# Designing a minibinder for a bacterial DUF2383 domain-containing protein

Target sequence: MANETKKQQSEGLTGISNIAYDLMVVLSNKLEGIAAIEEYRQDAVDTGDSDCAALFERIQRQDRESVDELRSHLVRHLQGT

Starting minibinder: SESFSSSFEAFFAALSSGGSDEAISVIDFFIRILSRYFKRRSGDPEAEELIKKLYELRDELKSLLKSGSASEEELRRVVQELARVFVELLQRL

Predicted starting complex, target first:
């Protein structure tokens, strides 16, 4: 993928390690997904699909936990520890 | 473990090769994602100030790289400040 090639070049250019770049990409995807799932949860509520609404709430909870872990690791990599 | 010296060596080697556009692109990508995230949540003026500072530092780095005469110390200062501000913003997620 084009992002893979840019990732390797970017590591050398920014001082950002290969892992920090990976963490940034995954964290970015999670943040975008959290916003989208809130819309999907509201759709399920609006149509009366309580099972899907509950599923989306659970996914959001898992995503927030992932954001916390990703943030912690990314901060360490940016600080050089 | 990785050291600050090692990270800066890789950074400056890449600048010597003329790959600075990729560095700016990575920084810009991440700032844009964080900016969009905090705008959706509305009402975090401290995050908005940090995002403004990130854009200013990106522009400063872009200017230094374009000049071709920036000292190693000037580049290191801006990169270190970018990392510090990113960390501060990430703590607000």

All structures and outcomes here come from structure prediction, and no binding was measured.

## 1. Positions 33 and 90

What happens when the binder takes Ile33 to Val in helix 2 and Leu90 to Glu in helix 4?

Result: The modelled interface deteriorates sharply. In the starting design, Ile33 rests against target Ser28 and Glu32, and Leu90 against target Leu74 and Val75. The mutant cannot be placed reliably. A charge facing that hydrophobic pair is a plausible cause, although the substitutions are not tested separately.

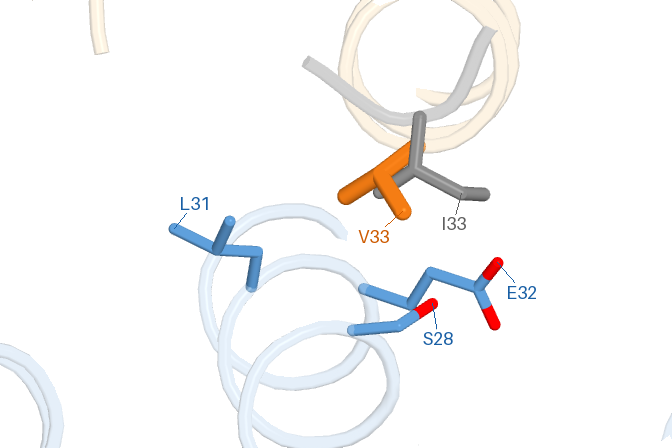
Ile33 to Val near target Ser28, Leu31 and Glu32, with the old side chain gray, the new one orange and target residues blue. In every panel, a dashed line is a polar contact in that particular model; the text follows the consensus of the predictions, so the two can differ.

## 2. Positions 2 and 22

How does the binder respond to Glu2 to Ser in its opening loop and Glu22 to Asp in helix 2?

Result: Predicted binding is essentially unchanged. Neither residue at position 2 keeps hold of the target. Glu22 only grazes target Lys6, whereas Asp22 forms a salt bridge with it as the binder repositions. An exposed ion pair competes with water, which may explain why it adds so little. The starting design stays.

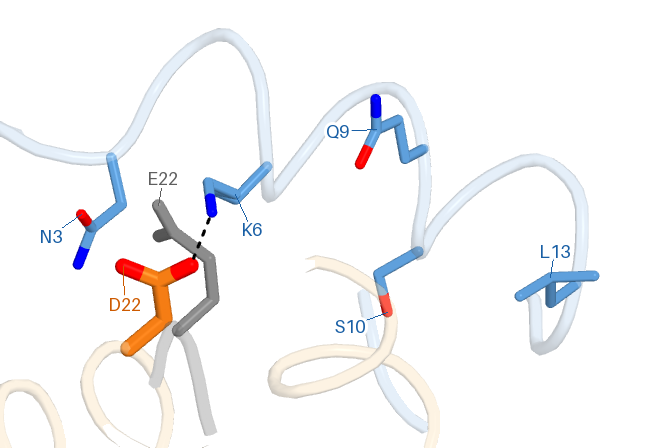
Glu22 to Asp, with target Lys6, Gln9 and Ser10.

## 3. Positions 11 and 37

What follows from Phe11 to Trp in helix 1, together with Tyr37 to Ile in helix 2?

Result: The mutant is predicted to bind more weakly, and its placement is uncertain. Phe11 has no consistent target contact at this stage, while Tyr37 lies against target Leu31. The shorter isoleucine may fail to reach that leucine, or the bulky tryptophan may disturb the binder's own packing.

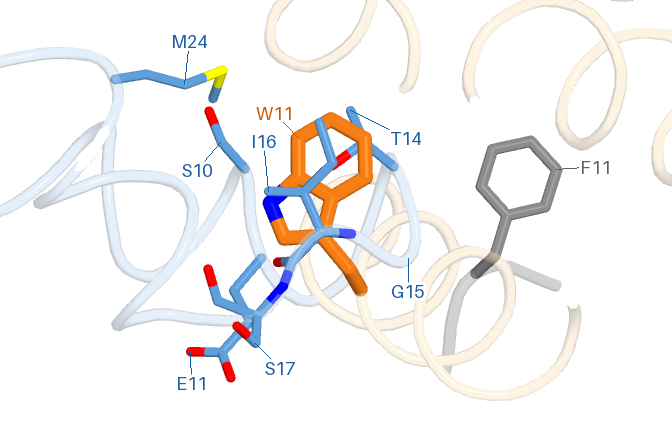
Phe11 to Trp, overlaid on the earlier pose, with target Ile16, Ser17 and Met24.

## 4. Positions 14 and 91

Do Ala14 to Met in helix 1 and Gln91 to Asn in helix 4 make a difference?

Result: The modelled interaction holds level. The binder moves, and Met14 brushes target Ser17 where alanine had no regular partner. Asn91 hydrogen-bonds to target Arg71, replacing glutamine's faint contacts with Arg71 and Val75. These small additions seem to count for little, and neither substitution is kept.

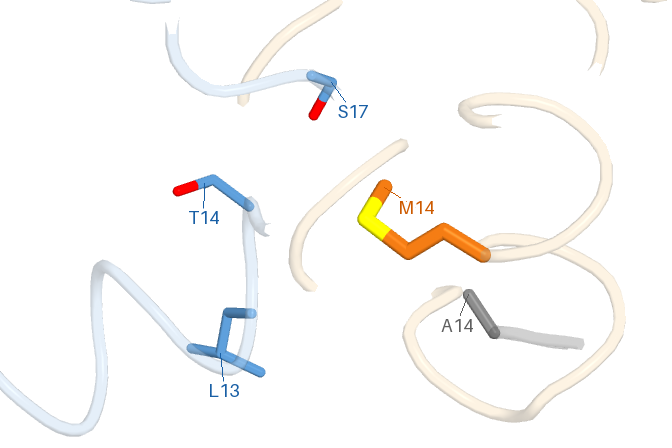
Ala14 to Met near target Leu13, Thr14 and Ser17, with the old binder superimposed on the new pose.

## 5. Positions 29 and 30

What is the effect of Phe29 to Tyr and Phe30 to Leu, neighbors in helix 2?

Result: The pair is predicted to diminish binding, and no dependable complex emerges. Phe29 normally meets target Ser28, and Phe30 covers a hydrophobic patch of target Met24, Leu27 and Leu74. Leucine may be too small to fill that patch, though tyrosine's added hydroxyl could also contribute.

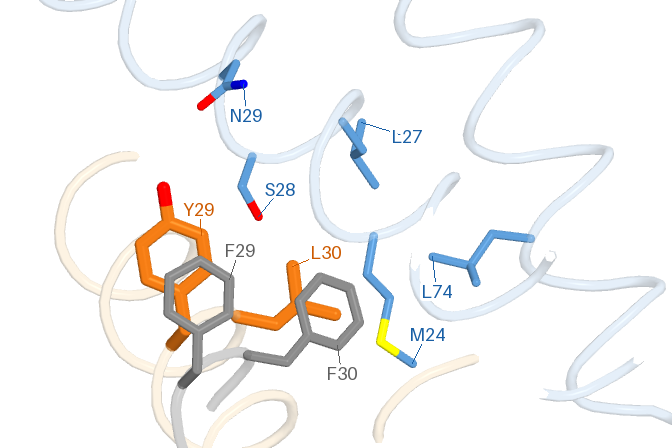
Phe29 to Tyr and Phe30 to Leu, with target Met24, Leu27, Ser28 and Leu74.

## 6. Positions 19 and 41

How does helix 2 take Gly19 to Arg and Arg41 to Glu?

Result: The modelled interface improves, and this mutant becomes the best design so far. Neither original residue engages the target consistently. Afterward the binder sits differently, with Arg19 just reaching target Gln9 and Glu41 still lacking a stable partner. These contacts do not explain the gain.

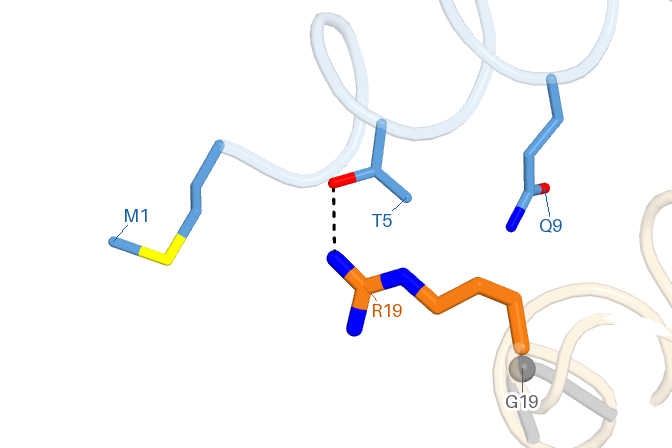
Gly19 to Arg near target Met1, Thr5 and Gln9, with the old binder superimposed on the new pose.

## 7. Positions 9, 30 and 36

What comes of Glu9 to Phe in helix 1, with Phe30 to Lys and Arg36 to Lys in helix 2?

Result: The combination is computed to be highly unfavorable, leaving no trustworthy binding arrangement. Glu9 has no lasting target contact to lose, and lysine preserves the charge with which Arg36 pairs with target Glu32. The likeliest culprit is therefore Lys30, which replaces an aromatic ring with a charge at target Met24, Leu27 and Leu74.

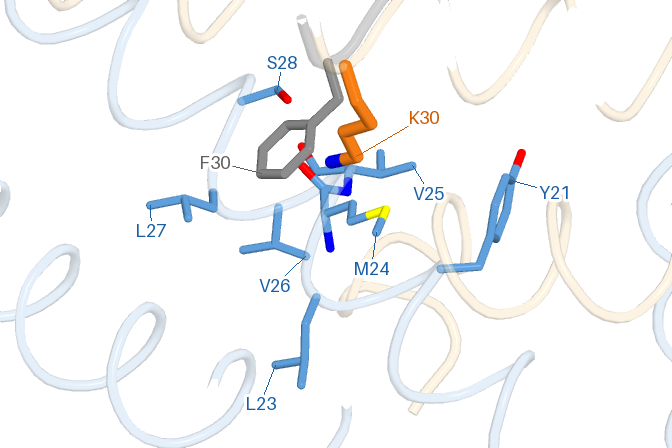
Phe30 to Lys, overlaid on the earlier pose, with target Met24, Leu27 and Ser28.

## 8. Positions 7, 14 and 93

Where do Ser7 to Ala and Ala14 to Met in helix 1, plus Leu93 to Ile at the chain's end, leave the design?

Result: Predicted binding stays about where it is. Ala7 gives up serine's hydrogen bond to the backbone of target His77, only skimming His77 and Asn18. Met14 gains contact with target Ile16. Ile93 still meets target Arg71 but loses Leu27 and Val67. Gains and losses may cancel, and none of these substitutions is retained.

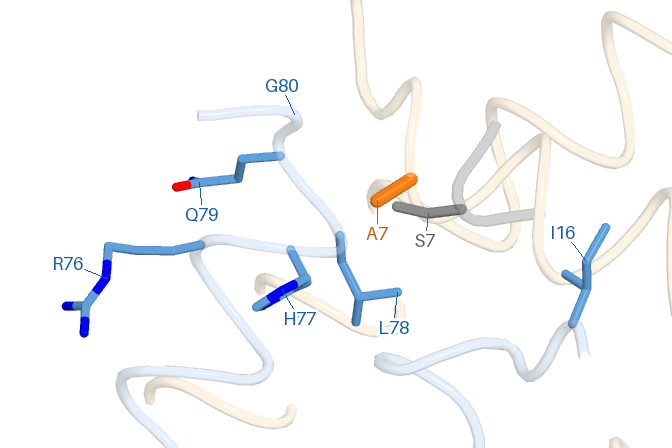
Ser7 to Ala, with target Ile16, His77 and Leu78.

## 9. Position 3

Does Ser3 to Glu, in the opening loop, matter?

Result: The change is computed to be neutral. Serine has no persistent target contact, and glutamate only grazes target Gln79 as the binder resettles. This position probably faces mostly solvent, where either polar side chain is comfortable. Ser3 stays.

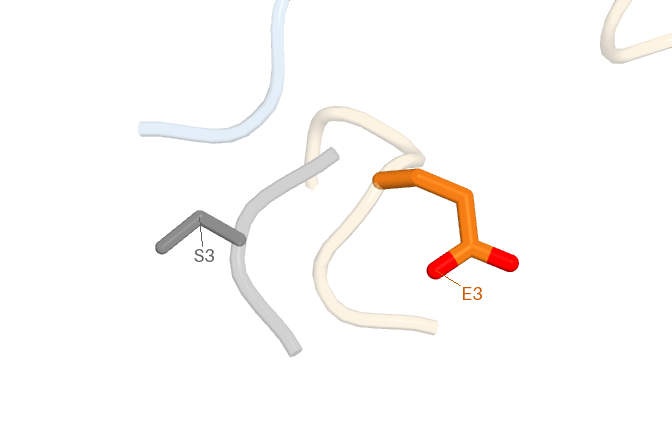
Ser3 to Glu, with the old binder superimposed on the new pose and no target residue near enough to draw.

## 10. Position 33

What does Ile33 to Ala do on its own in helix 2?

Result: The modelled interaction gets much stronger, making this the best design so far. Ile33 touches target Ser28, Leu31 and Glu32, and alanine keeps Ser28 and Glu32. The binder shifts so that its Ala23 meets target Tyr21 and its Val26 reaches target Met24 and Val25.

The smaller side chain probably lets helix 2 settle closer, paying for a local loss with hydrophobic contact farther along. Valine, in the first mutant, came with Leu90 to Glu, which could have masked any benefit of trimming.

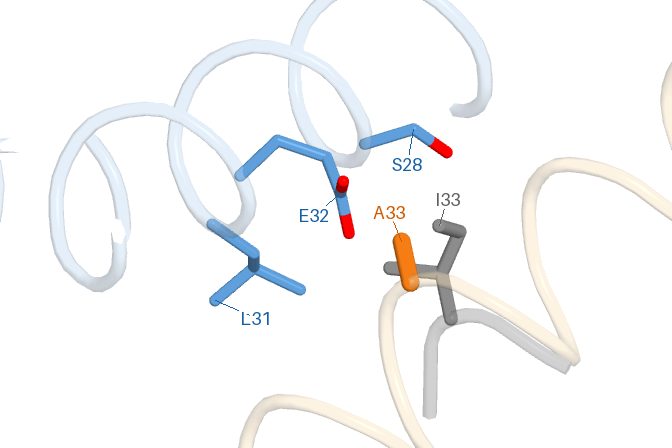
Ile33 to Ala, with target Ser28, Leu31 and Glu32.

## 11. Position 26

And what about Val26 to Leu, in the same helix?

Result: This mutant is predicted to bind more weakly than the best design so far. Leucine retains target Tyr21 and Met24 but loses Val25. As the binder moves, its Ala23 parts from target Tyr21 and its Phe29 from target Asn29. The longer side chain appears to prop apart helices that fit closely around valine.

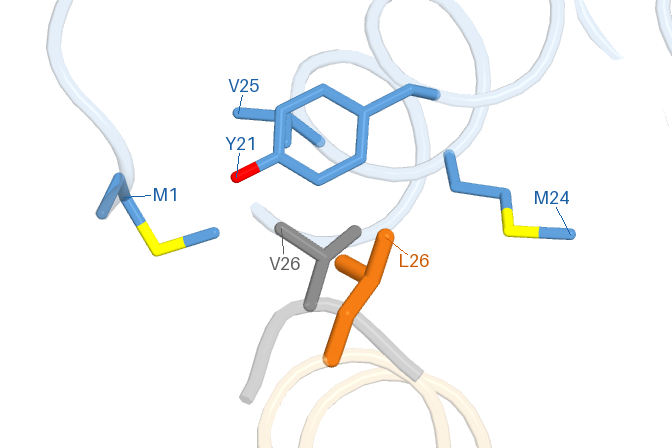
Val26 to Leu, with target Tyr21, Met24 and Val25.

## 12. Position 21

What changes with Asp21 to Glu, early in helix 2?

Result: The modelled interface is neither better nor worse. The binder's placement varies, but neither acid holds a target contact. Lengthening a side chain that keeps its charge and has no partner would be expected to do little, and Asp21 remains.

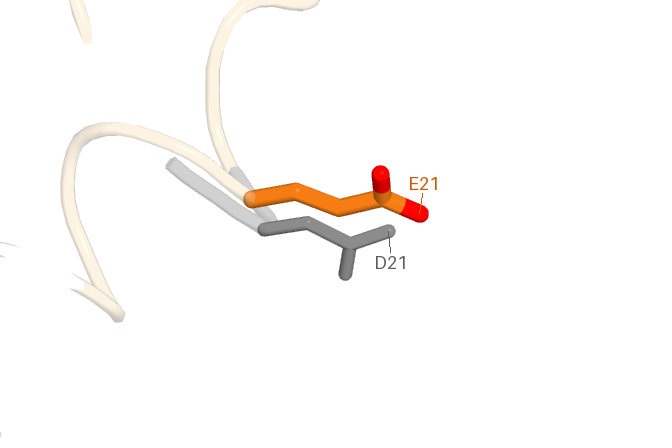
Asp21 to Glu, with no target residue close enough to be shown.

## 13. Positions 5, 6 and 40

How do Ser5 to Pro in the opening loop, Ser6 to Ala in helix 1 and Arg40 to Met in helix 2 fare?

Result: Together they are predicted to boost binding, and all three enter the best design so far. Pro5 nestles against target His77, Leu78, Gln79 and Gly80, where serine had no firm contact. Ala6, like serine, lightly touches target Ile16. Met40 extends arginine's contact with target Ala35 to Ile34 and Glu38.

Binder Arg36 also gains target Ala35, Ala36 and a salt bridge with Glu39, while binder Val87 loses target Val75 and Leu93 loses target Val67. The added nonpolar contact from proline and methionine may outweigh those losses, but no substitution can be credited alone.

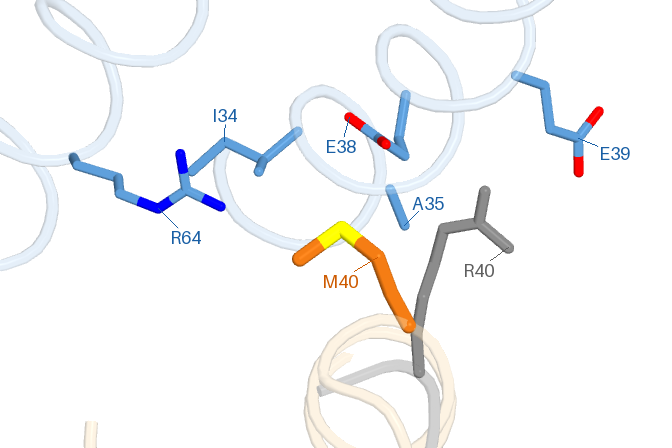
Arg40 to Met, with target Ile34, Ala35 and Glu38.

## 14. Positions 8, 90 and 93

What happens with Phe8 to Leu in helix 1, Leu90 to Gln in helix 4 and Leu93 to Glu at the chain's end?

Result: The modelled interaction gets much weaker. Position 8 trades target Leu78 for Asn18 and Tyr21. Gln90 hydrogen-bonds to target Arg71 but abandons Leu74 and Val75, and Glu93 only skims the Arg71 that leucine rested against.

In the altered arrangement, binder Phe86 picks up target Leu74, but Val26 loses target Met24 and Val25, and Tyr37 loses its hydrogen bond to target Arg64. As with glutamate earlier, a polar residue at position 90 seems a poor substitute for leucine.

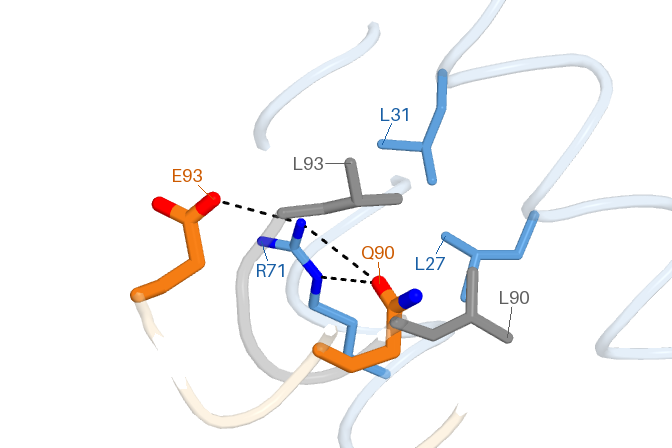
Leu90 to Gln and Leu93 to Glu near target Leu27, Leu31 and Arg71, with the old binder superimposed on the new pose.

## 15. Positions 10, 19 and 93

How does Leu93 to Glu fare alongside Ala10 to Met in helix 1 and Arg19 to His in helix 2?

Result: The set is computed to be unfavorable. Ala10 lies against target Ile16 and makes a backbone hydrogen bond to Ser17, whereas Met10 meets Asn18 instead. Position 19 has no settled partner either way, and Glu93 again makes only glancing contact with target Arg71, without a salt bridge.

Gains elsewhere, including binder Ala33 on target Leu31 and Gln91 on target Val75, do not compensate. Crowding at position 10 or lost nonpolar contact at 93 could be responsible.

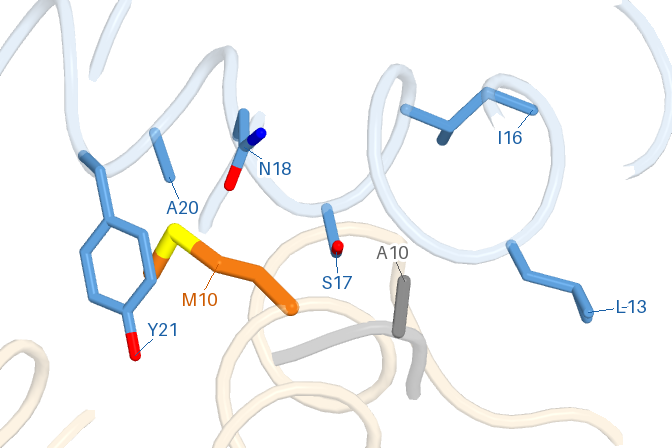
Ala10 to Met, with target Ile16, Ser17 and Asn18.

## 16. Positions 23, 33 and 40

What do Ala23 to Ser, Ala33 to Lys and Met40 to Lys, all in helix 2, bring?

Result: The mutant is predicted to bind far more weakly. Ser23 lets go of target Tyr21, and Lys40 keeps target Ala35 but loses Ile34 and Glu38. Lys33 still touches target Ser28 and adds a salt bridge with Glu32.

The binder shifts and gains contacts with target Thr14 and Leu27, yet its Phe11 leaves target Tyr21 and its Val26 leaves target Met24 and Val25. Those last contacts appeared when position 33 shrank, suggesting that renewed bulk costs more than the salt bridge returns.

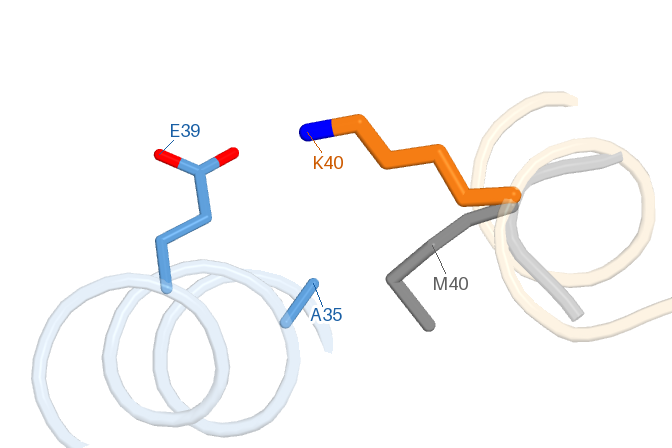
Met40 to Lys near target Ala35 and Glu39, with the old binder superimposed on the new pose.

## What this target wants from a binder

The best design overall is mutant 13, which carries Ser5 to Pro, Ser6 to Ala, Gly19 to Arg, Ile33 to Ala, Arg40 to Met and Arg41 to Glu. Its interface is confidently modelled, and it is predicted to bind much more tightly than the starting design.

Final sequence: SESFPASFEAFFAALSSGRSDEAISVIDFFIRALSRYFKMESGDPEAEELIKKLYELRDELKSLLKSGSASEEELRRVVQELARVFVELLQRL

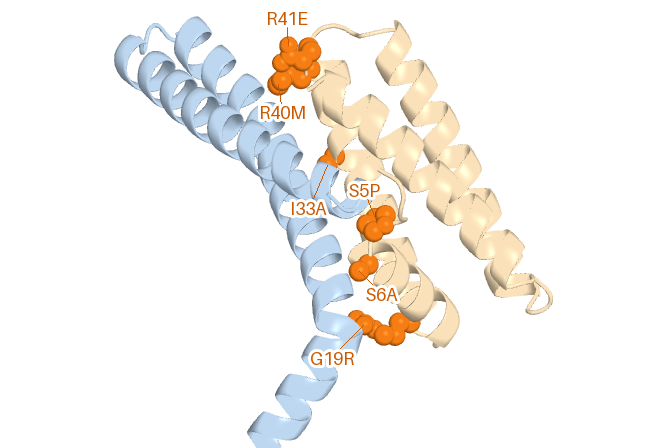
The final complex, with the target pale blue, the binder pale orange and side chains that differ from the start as orange spheres.

The predictions favor a closely seated, largely nonpolar helix 2. Single substitutions give the clearest evidence: a small alanine at binder position 33, facing target Ser28 and Glu32, and a compact valine at 26, facing target Tyr21, Met24 and Val25.

The other preferences are inferred from contacts and combined substitutions. They favor aromatic Phe30 and hydrophobic Leu90 over the target surface formed by Met24, Leu27, Leu74 and Val75, with Tyr37 against target Leu31 and Met40 against target Ile34 and Ala35. Binder Pro5 and Phe8 cover the region around target Leu78, small Ala10 fits beside target Ile16, and nonpolar Leu93 leans on target Arg71. Charges complement this core: binder Arg36 pairs with target Glu32 and Glu39, and in the final model Glu41 pairs with target Arg64.

The predictions argue against extra bulk at binder positions 26 and 33, and against polar or charged side chains at 30, 90 and probably 93. A new salt bridge or hydrogen bond appears to be a poor trade for close hydrophobic packing.